The starting design is a 73-residue helical minibinder modelled against a bacterial flavodoxin-like domain-containing protein. Nothing here comes from an experiment: the structures and the binding outcomes are all predictions.

Target: MKLLIVYATREGQTKKIAFRLAEHLKDSGAEVVVHNSRLPFSLELRAFDHLVFGASMHAGGLEQEIREFIGRHQTEISARPRSFFLVLLSAATKDKALRDAWLRDAESKFKQQIPVVFHHFEMVAGALRYSKYPLPLKWVMRRIARQAGEGTDISKDYEYTDWDQVKNFAKTIVSET

Starting design: QSPIEIAVEAGKKVNFSKFREDDEDEDEDEEDEEEEEKNRANFRRFLDILMKILDENPEKAPKLLQIIWYFLQ

This is the structural model for those sequences.
Amino acid sequence: MKLLIVYATREGQTKKIAFRLAEHLKDSGAEVVVHNSRLPFSLELRAFDHLVFGASMHAGGLEQEIREFIGRHQTEISARPRSFFLVLLSAATKDKALRDAWLRDAESKFKQQIPVVFHHFEMVAGALRYSKYPLPLKWVMRRIARQAGEGTDISKDYEYTDWDQVKNFAKTIVSET
Amino acid sequence: QSPIEIAVEAGKKVNFSKFREDDEDEDEDEEDEEEEEKNRANFRRFLDILMKILDENPEKAPKLLQIIWYFLQ
């Protein structure tokens, strides 16, 4: 079985998730191609048994590169099995009612921007990296994180990604290809 | 205009690459002092907007983190 993963990121958490997902799929015996959506794409989509897409949710919506790729190839994508993993920090929110509300909002905005319905859609938590930030931003982030029930030790980085979730997503893709 | 849209527009005005601590690029030149001050002012405004939104809408905290996270990655 041959799988394609197309991701949009600036070498961040979405990329890490995409490559970890690829590792799980390869461990299941699949041939996996991982493509950065910022680069030219020259392969035939019909050569793949399942298409996987990954992007983070921006405040203004999905990353433009992934929206453009899907729009450009919409007919070919819609003709075969396809899955999407959406990366957003809101998936790490501890308050269940608030998390569910924000995830519903994110899914609604995703559907408004992406004209394709996916066989599998997964919302995956990202990471919070205080070590990369200037002090005024760290203090503001700490206050916001405290209100959101997230990590507040600004001397640490926090990865909220549930790697078992990513592994199970890979199993779902394999079982339904 | 919603509070979230206001925060996003404020963040777009900030050049966050000026705050990367891991940047080992040695060809950083002296920047225009006026442009650097403008960027710092835009950054302060962004932070002020975030804190105002948090104070008035504490339930939006996860979304505010998502906004910050996106600009910094």

The binder sits on its third and fourth helices. Its Phe43, Leu47, Leu50, Met51, Leu54, Leu64 and Ile68 cover a largely nonpolar target helix bearing Leu137, Val140, Met141 and Ile144. Its Gln66 and Trp69 reach further across, toward the target's Met57 and Leu89 and nearby residues.

Each trial alters the parent, the best design so far. Replaced residues always belong to the binder, and the residues they touch belong to the target.

## Trial 1

What happens with methionine in place of Ala61, phenylalanine in place of Pro62 and glutamine in place of Tyr70? Ala61 rests on the target's Gln147 and Ala148, Pro62 on Trp102 and Ala148, and Tyr70 on His58.

Result: The variant is a far poorer predicted binder and has no reliable pose. Two larger side chains may crowd the start of the fourth helix, but no single replacement can be blamed.

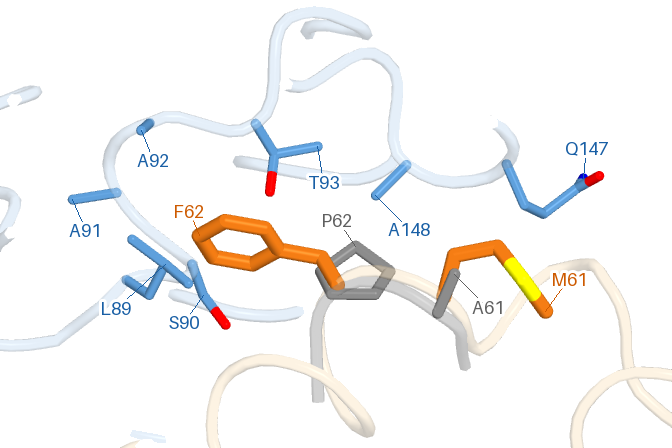
Phe62 and Met61 laid onto the parent's pose near the target's Leu89, Gln147 and Ala148, with old side chains gray, new ones orange and target residues blue. Dashes in these pictures mark polar contacts in a single prediction; the text goes by what most predictions agree on, which may be fewer bonds.

## Trial 2

Does phenylalanine in place of Tyr70, which lies against the target's His58, change anything?

Result: Predicted binding is about the same, and the parent stays. The ring keeps His58 and also touches Glu63, so the hydroxyl seems dispensable in this pose.

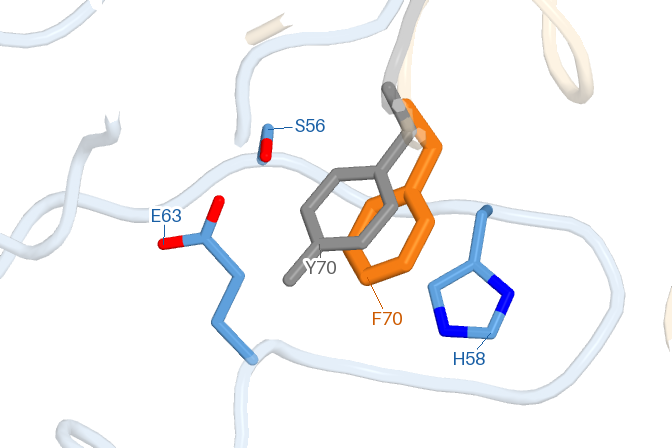
Phenylalanine in place of Tyr70, beside the target's Ser56, His58 and Glu63.

## Trial 3

What follows from leucine in place of Phe43, isoleucine in place of Leu64 and arginine in place of Leu72? Phe43 touches the target's Leu137, Leu64 touches Ile144, and Leu72 sits among Tyr133, Leu137 and Met141.

Result: This variant is predicted to bind more weakly, and its placement is uncertain. Arginine is a plausible cause, since it brings a charge into a nonpolar patch, though it is not tested alone.

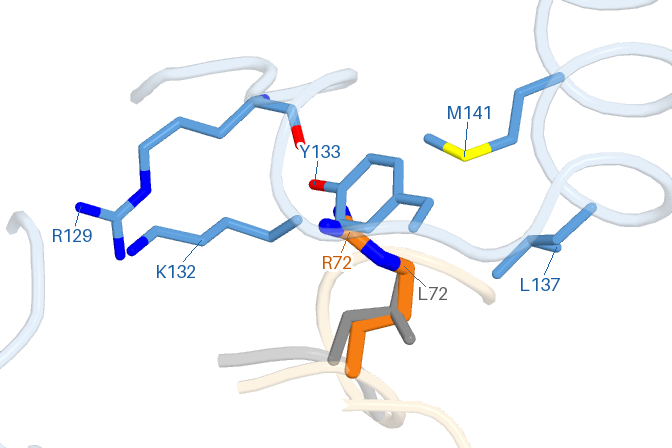
Arginine in place of Leu72, laid onto the parent's pose near the target's Tyr133, Leu137 and Met141.

## Trial 4

How does the design fare with glutamate in place of Asp22, alanine in place of Leu54 and histidine in place of Lys63? Asp22 grazes the target's Lys132, Leu54 covers Arg143, Ile144 and Gln147, and Lys63 lies near the similarly charged Lys109.

Result: Predicted binding hardly moves, so the parent is retained. Glu22 has no lasting partner, Ala54 makes only a backbone hydrogen bond to Gln147, and His63 meets Trp102. Relief of charge repulsion may offset the lost packing.

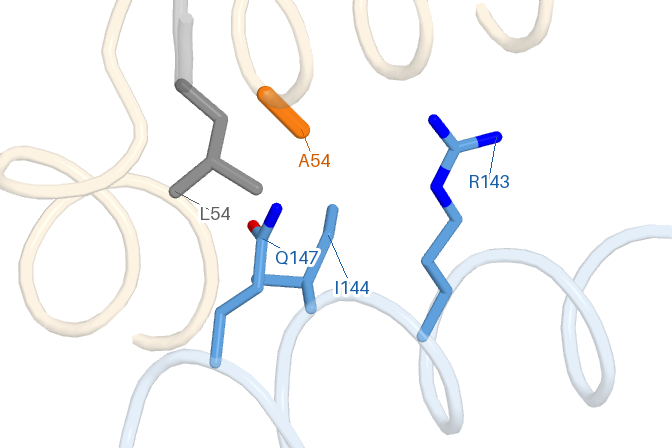
Alanine in place of Leu54, with the target's Arg143, Ile144 and Gln147.

## Trial 5

What comes of arginine in place of Lys60, valine in place of Ala61 and leucine in place of Ile67? Lys60 has no regular partner, Ala61 meets the target's Gln147 and Ala148, and Ile67 touches Ala59.

Result: The variant is predicted to bind far more weakly, with no dependable pose. As in trial 1, position 61 grows, which suggests limited room there without proving it.

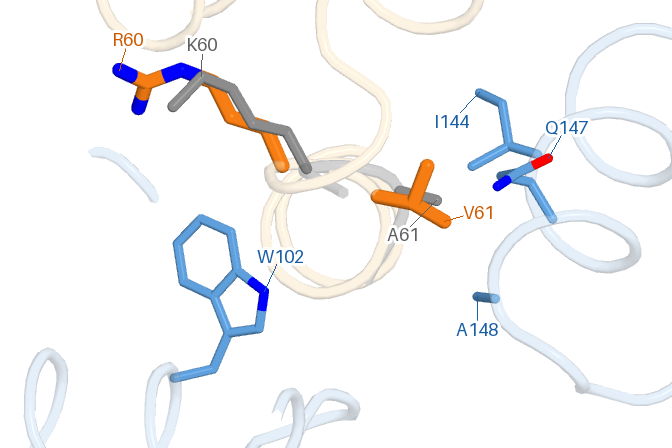
Val61 and Arg60 laid onto the parent's pose near the target's Ile144, Gln147 and Ala148.

## Trial 6

What is the effect of tryptophan in place of Met51, which lies on the target's Val140 and Arg143?

Result: The variant is about level with the parent in predicted binding and is not kept. Trp51 holds both contacts and adds a backbone hydrogen bond to Arg143. The site appears to have room for a large ring without rewarding it.

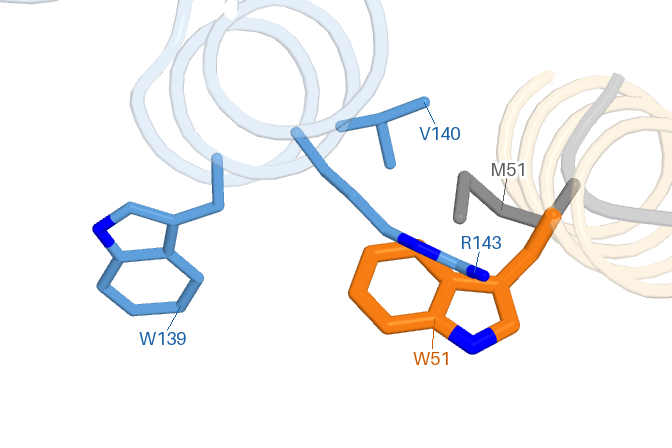
Tryptophan in place of Met51, near the target's Trp139, Val140 and Arg143.

## Trial 7

How does alanine in place of Leu64, which touches the target's Ile144, affect the design?

Result: It gives a poorer predicted binder that cannot be placed with confidence. This lone replacement shows that the side chain matters, probably because a methyl group is too short to cover Ile144.

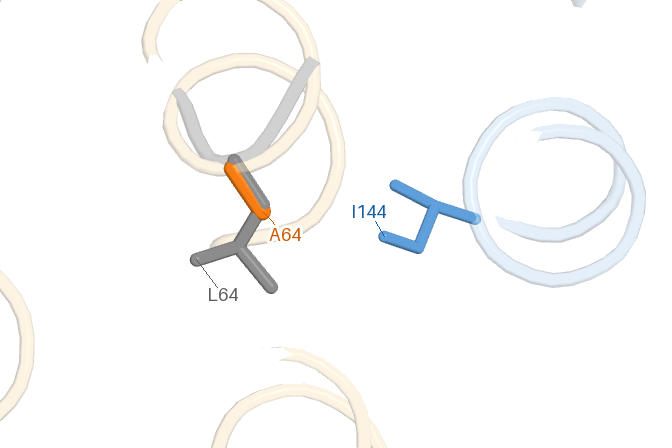
Alanine in place of Leu64, laid onto the parent's pose beside the target's Ile144.

## Trial 8

What happens with leucine in place of Arg20, valine in place of Ile67 and phenylalanine in place of Trp69? Arg20 has no consistent contact, and Ile67 touches the target's Ala59. Trp69 lies on Ser56 and Val87 and hydrogen-bonds to the backbone of Ala127.

Result: This is a better predicted binder and becomes the parent. Leu20 meets Tyr133, Val67 meets Trp102, and Phe69 settles on Leu128 and Met141. The binder's Gln73 gains hydrogen bonds to the backbone of the target's Leu89 and Ser90. The fourth helix seems to reseat itself among more nonpolar partners, an effect the three replacements must share.

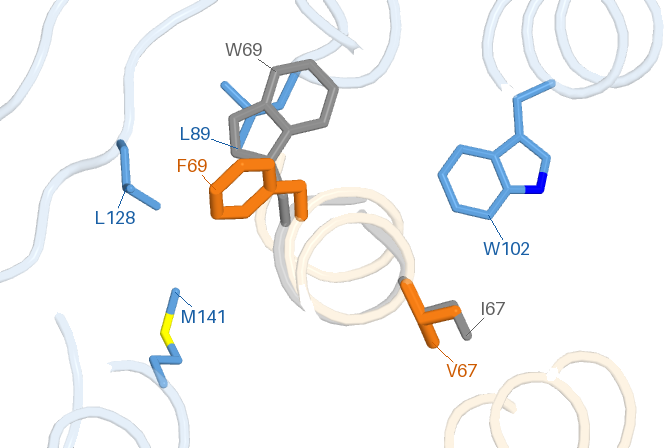
Phe69 and Val67 near the target's Leu89, Trp102, Leu128 and Met141, with the old binder laid onto the new pose.

## Trial 9

What does alanine in place of Gln66 do? In the current parent, Gln66 lies against the target's Thr93, Leu98 and Trp102.

Result: The variant is predicted to bind more tightly and is carried forward. Ala66 keeps the same partners. It probably fits this mostly nonpolar spot without burying a polar amide, and alanine also favors a helix.

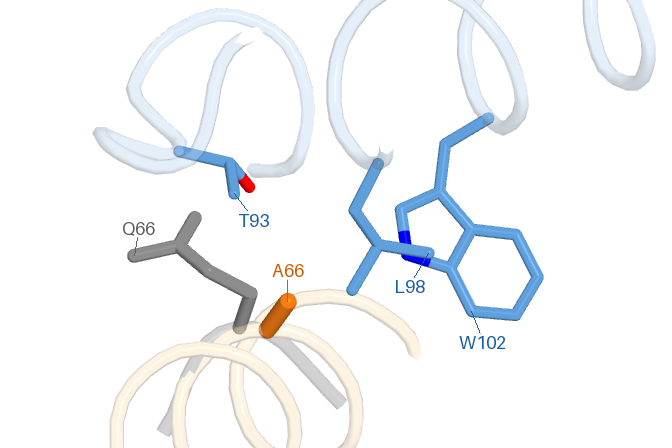
Alanine in place of Gln66, among the target's Thr93, Leu98 and Trp102.

## Trial 10

What follows from asparagine in place of Arg45, alanine in place of Glu56 and glutamine in place of Lys63? Of these, only Lys63 regularly touches the target, at Leu98.

Result: Predicted binding is essentially unchanged, and the parent stands. Positions 45 and 56 stay clear of the target, while Gln63 keeps Leu98, a contact that apparently needs no charge.

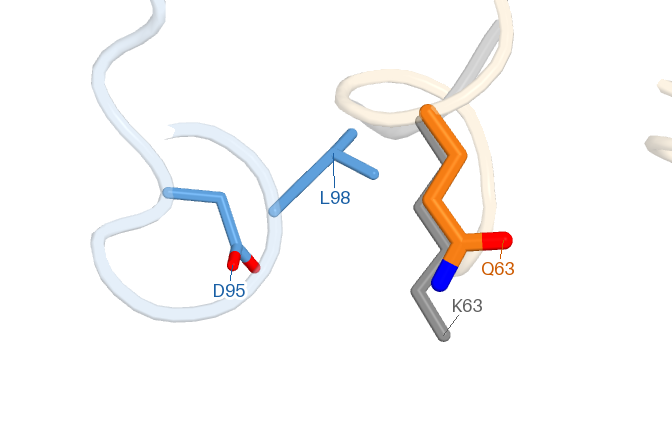
Glutamine in place of Lys63, near the target's Asp95 and Leu98.

## Trial 11

Does proline in place of Glu30, a third-helix residue with no stable target contact, make a difference?

Result: The prediction is much the same, so the replacement is dropped. Pro30 also stays off the target. Proline can disrupt a helix, but this position is probably too remote to matter.

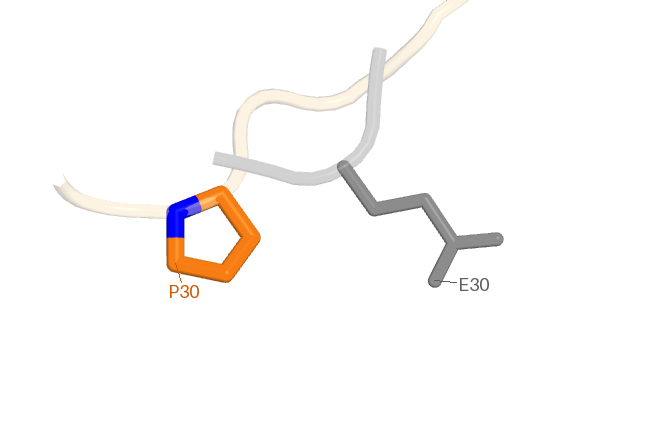
Proline in place of Glu30, with no target residue near enough to be drawn.

## Trial 12

How does the design respond to glutamate in place of both Asp25 and Ala61, and methionine in place of Phe69? Asp25 brushes the target's Arg38, Ala61 rests on Gln147 and Ala148, and Phe69 contacts Leu89, Ala92 and Leu128.

Result: A far poorer predicted binder emerges. Glu25 forms a salt bridge with Arg38 but approaches the target's similarly charged Glu65. Met69 loses Leu128, and Glu61 reaches Ile144 while the binder's Pro58, Pro62 and Leu65 lose contacts. Crowding at 61 and loss of the ring at 69 could both contribute.

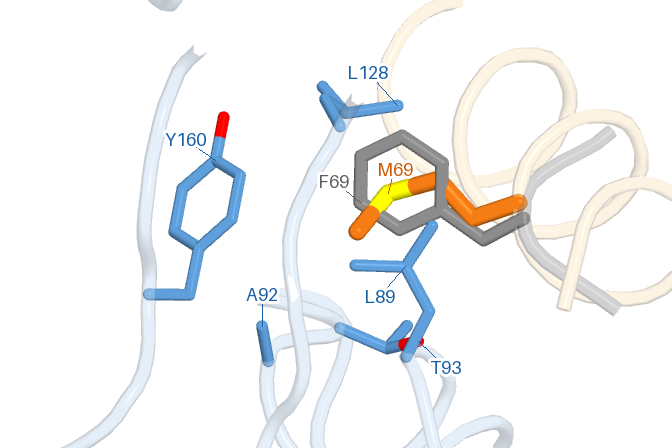
Methionine in place of Phe69, near the target's Leu89, Ala92 and Leu128.

## Trial 13

What comes of tyrosine in place of both Met51 and Leu72? Met51 touches the target's Val140, Arg143 and Ile144, and Leu72 touches Tyr133, Leu137 and Met141.

Result: The pair is predicted to bind far more weakly. Tyr51 loses Ile144 and Tyr72 loses Met141. Position 51 accepted tryptophan in an earlier parent, so suspicion falls more on 72, where a rigid, polar-tipped ring may fit badly.

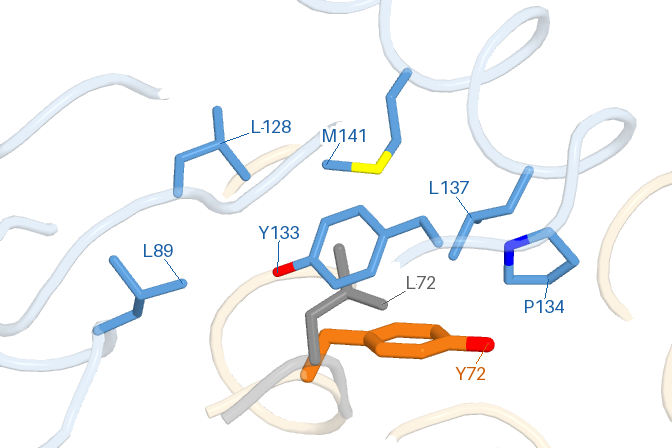
Tyrosine in place of Leu72, near the target's Tyr133, Leu137 and Met141.

## Trial 14

What happens with tyrosine in place of Lys63 and glutamine in place of Leu65? These touch the target's Leu98 and Ile144, respectively.

Result: Neither a clear gain nor a clear loss is predicted, and the parent remains. Tyr63 keeps Leu98, while Gln65 trades Ile144 for a hydrogen bond to Glu150. That polar contact may make up for the lost packing.

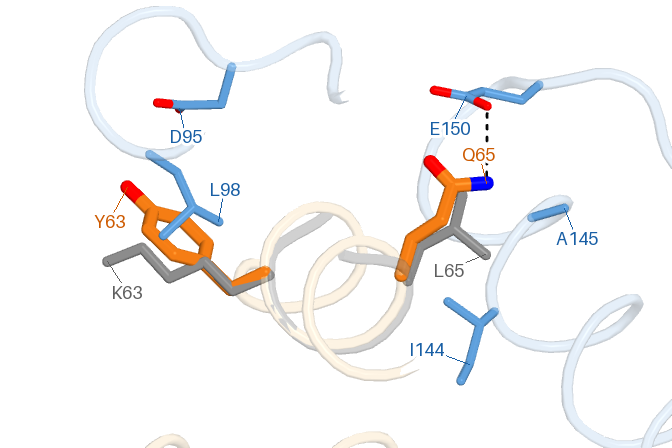
Gln65 and Tyr63, with the target's Leu98, Ile144 and Glu150.

## Trial 15

What is the effect of leucine in place of Ala61 and histidine in place of Tyr70? Ala61 sits on the target's Gln147 and Ala148. Tyr70 now lies against Ala59 and Trp102 and hydrogen-bonds to Lys109.

Result: The variant is a much poorer predicted binder. His70 keeps only Trp102. Leu61 adds Ile144, but the binder's Leu50 loses that residue and its Pro58 loses Gln147. Bulk at 61 may push these neighbors away, though the lost hydrogen bond could also matter.

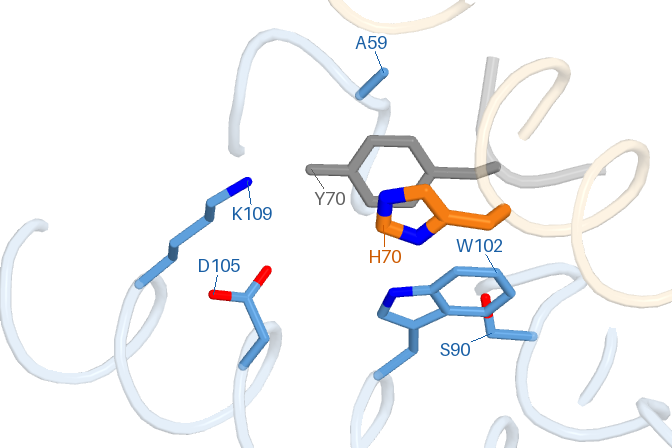
Histidine in place of Tyr70, near the target's Ala59, Trp102 and Lys109.

## Trial 16

Does isoleucine in place of Leu64, which rests on the target's Ile144, alter the prediction?

Result: Predicted binding stays about level, so leucine remains. Ile64 holds Ile144, although the binder's Leu50 slips off the target's Val140 and Ile144. Unlike alanine, isoleucine seems to supply enough nonpolar bulk.

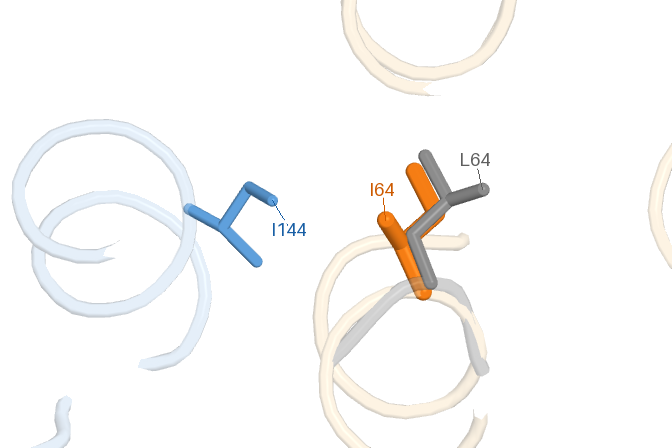
Isoleucine in place of Leu64, against the target's Ile144.

## Trial 17

What follows from threonine in place of Pro62 and glutamine in place of Lys63? Pro62 touches the target's Ala148, and Lys63 touches Leu98.

Result: The variant is predicted to bind more tightly and becomes the parent. Both new residues meet Asp95, and Gln63 hydrogen-bonds to it while keeping Leu98. Glutamine brought no gain in trial 10, so Thr62 or the pairing probably matters, perhaps by letting this end of the helix approach Asp95.

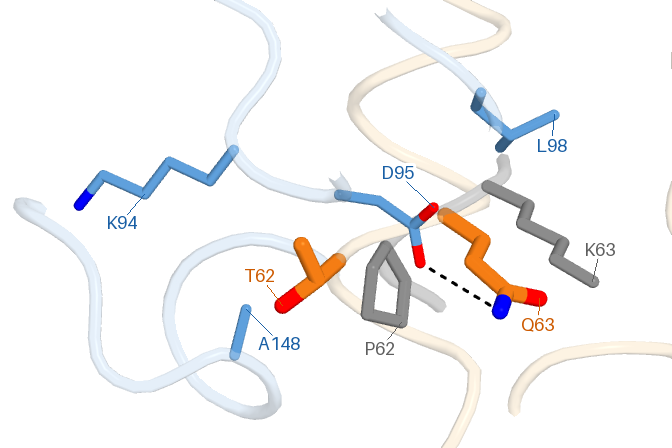
Gln63 and Thr62, with the target's Asp95, Leu98 and Ala148.

## Trial 18

How does the design fare with leucine in place of Ala7 and isoleucine in place of Leu64? Ala7, in the first helix, has no persistent target contact, while Leu64 touches the target's Ile144.

Result: Far weaker binding is predicted. Leu7 stays off the target and Ile64 keeps Ile144, yet the binder's Leu47 and Pro58 lose the target's Leu137 and Gln147. Isoleucine alone was tolerated in the previous parent, so Leu7 may disturb the binder's own packing, but the contacts do not settle this.

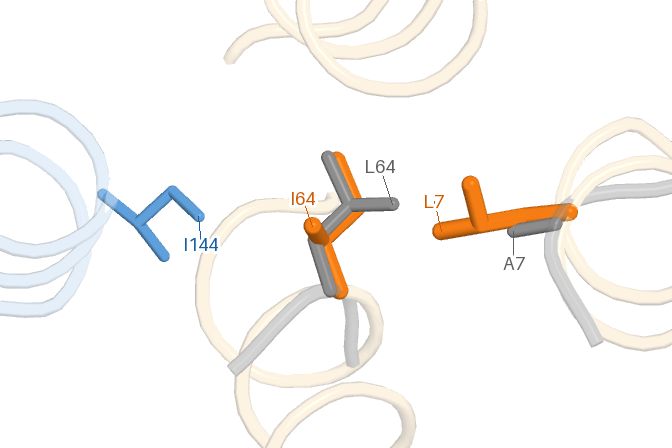
Ile64 and Leu7, with the target's Ile144.

## What the target wants

The best design comes from trial 17 and carries Leu20, Thr62, Gln63, Ala66, Val67 and Phe69. It is a far better predicted binder than the start, with a confidently modelled interface.

Final design: QSPIEIAVEAGKKVNFSKFLEDDEDEDEDEEDEEEEEKNRANFRRFLDILMKILDENPEKATQLLAVIFYFLQ

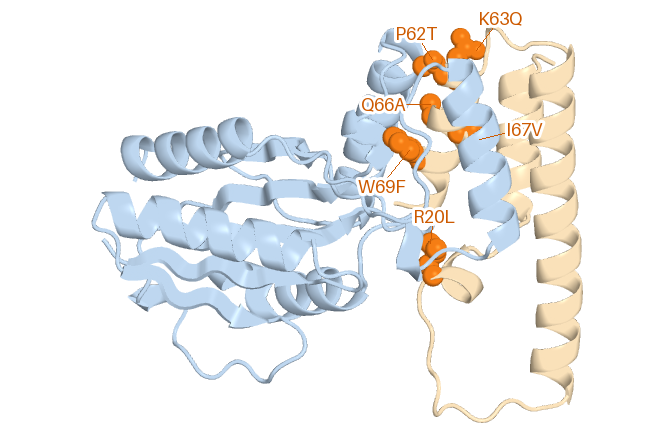
The final complex, with the target pale blue, the binder pale orange and the side chains that differ from the start as orange spheres.

The predictions favor nonpolar cover along the target helix from Leu137 to Ile144, supplied by the binder's Phe43, Leu47, Leu50, Met51, Leu54, Leu64, Ile68 and Leu72. Position 64 needs a side chain of about leucine's size, whereas 51 and 65 appear more accommodating.

Around the target's Leu98 and Trp102, they favor small nonpolar residues: alanine at 66, the one gain traced to a single replacement, and valine at 67. Valine arrives together with Phe69, against the target's Leu89 and Leu128, and Leu20, against Tyr133. Polar groups suit places where they find partners: the binder's Thr62 and Gln63 at Asp95, Tyr70 at Lys109, and Gln73 at Leu89 and Ser90.

The predictions argue against shrinking Leu64 to alanine. They also discourage enlarging Ala61 or Ala7, putting arginine or tyrosine at 72, and giving up the ring at 69, although each of these is seen only alongside other replacements.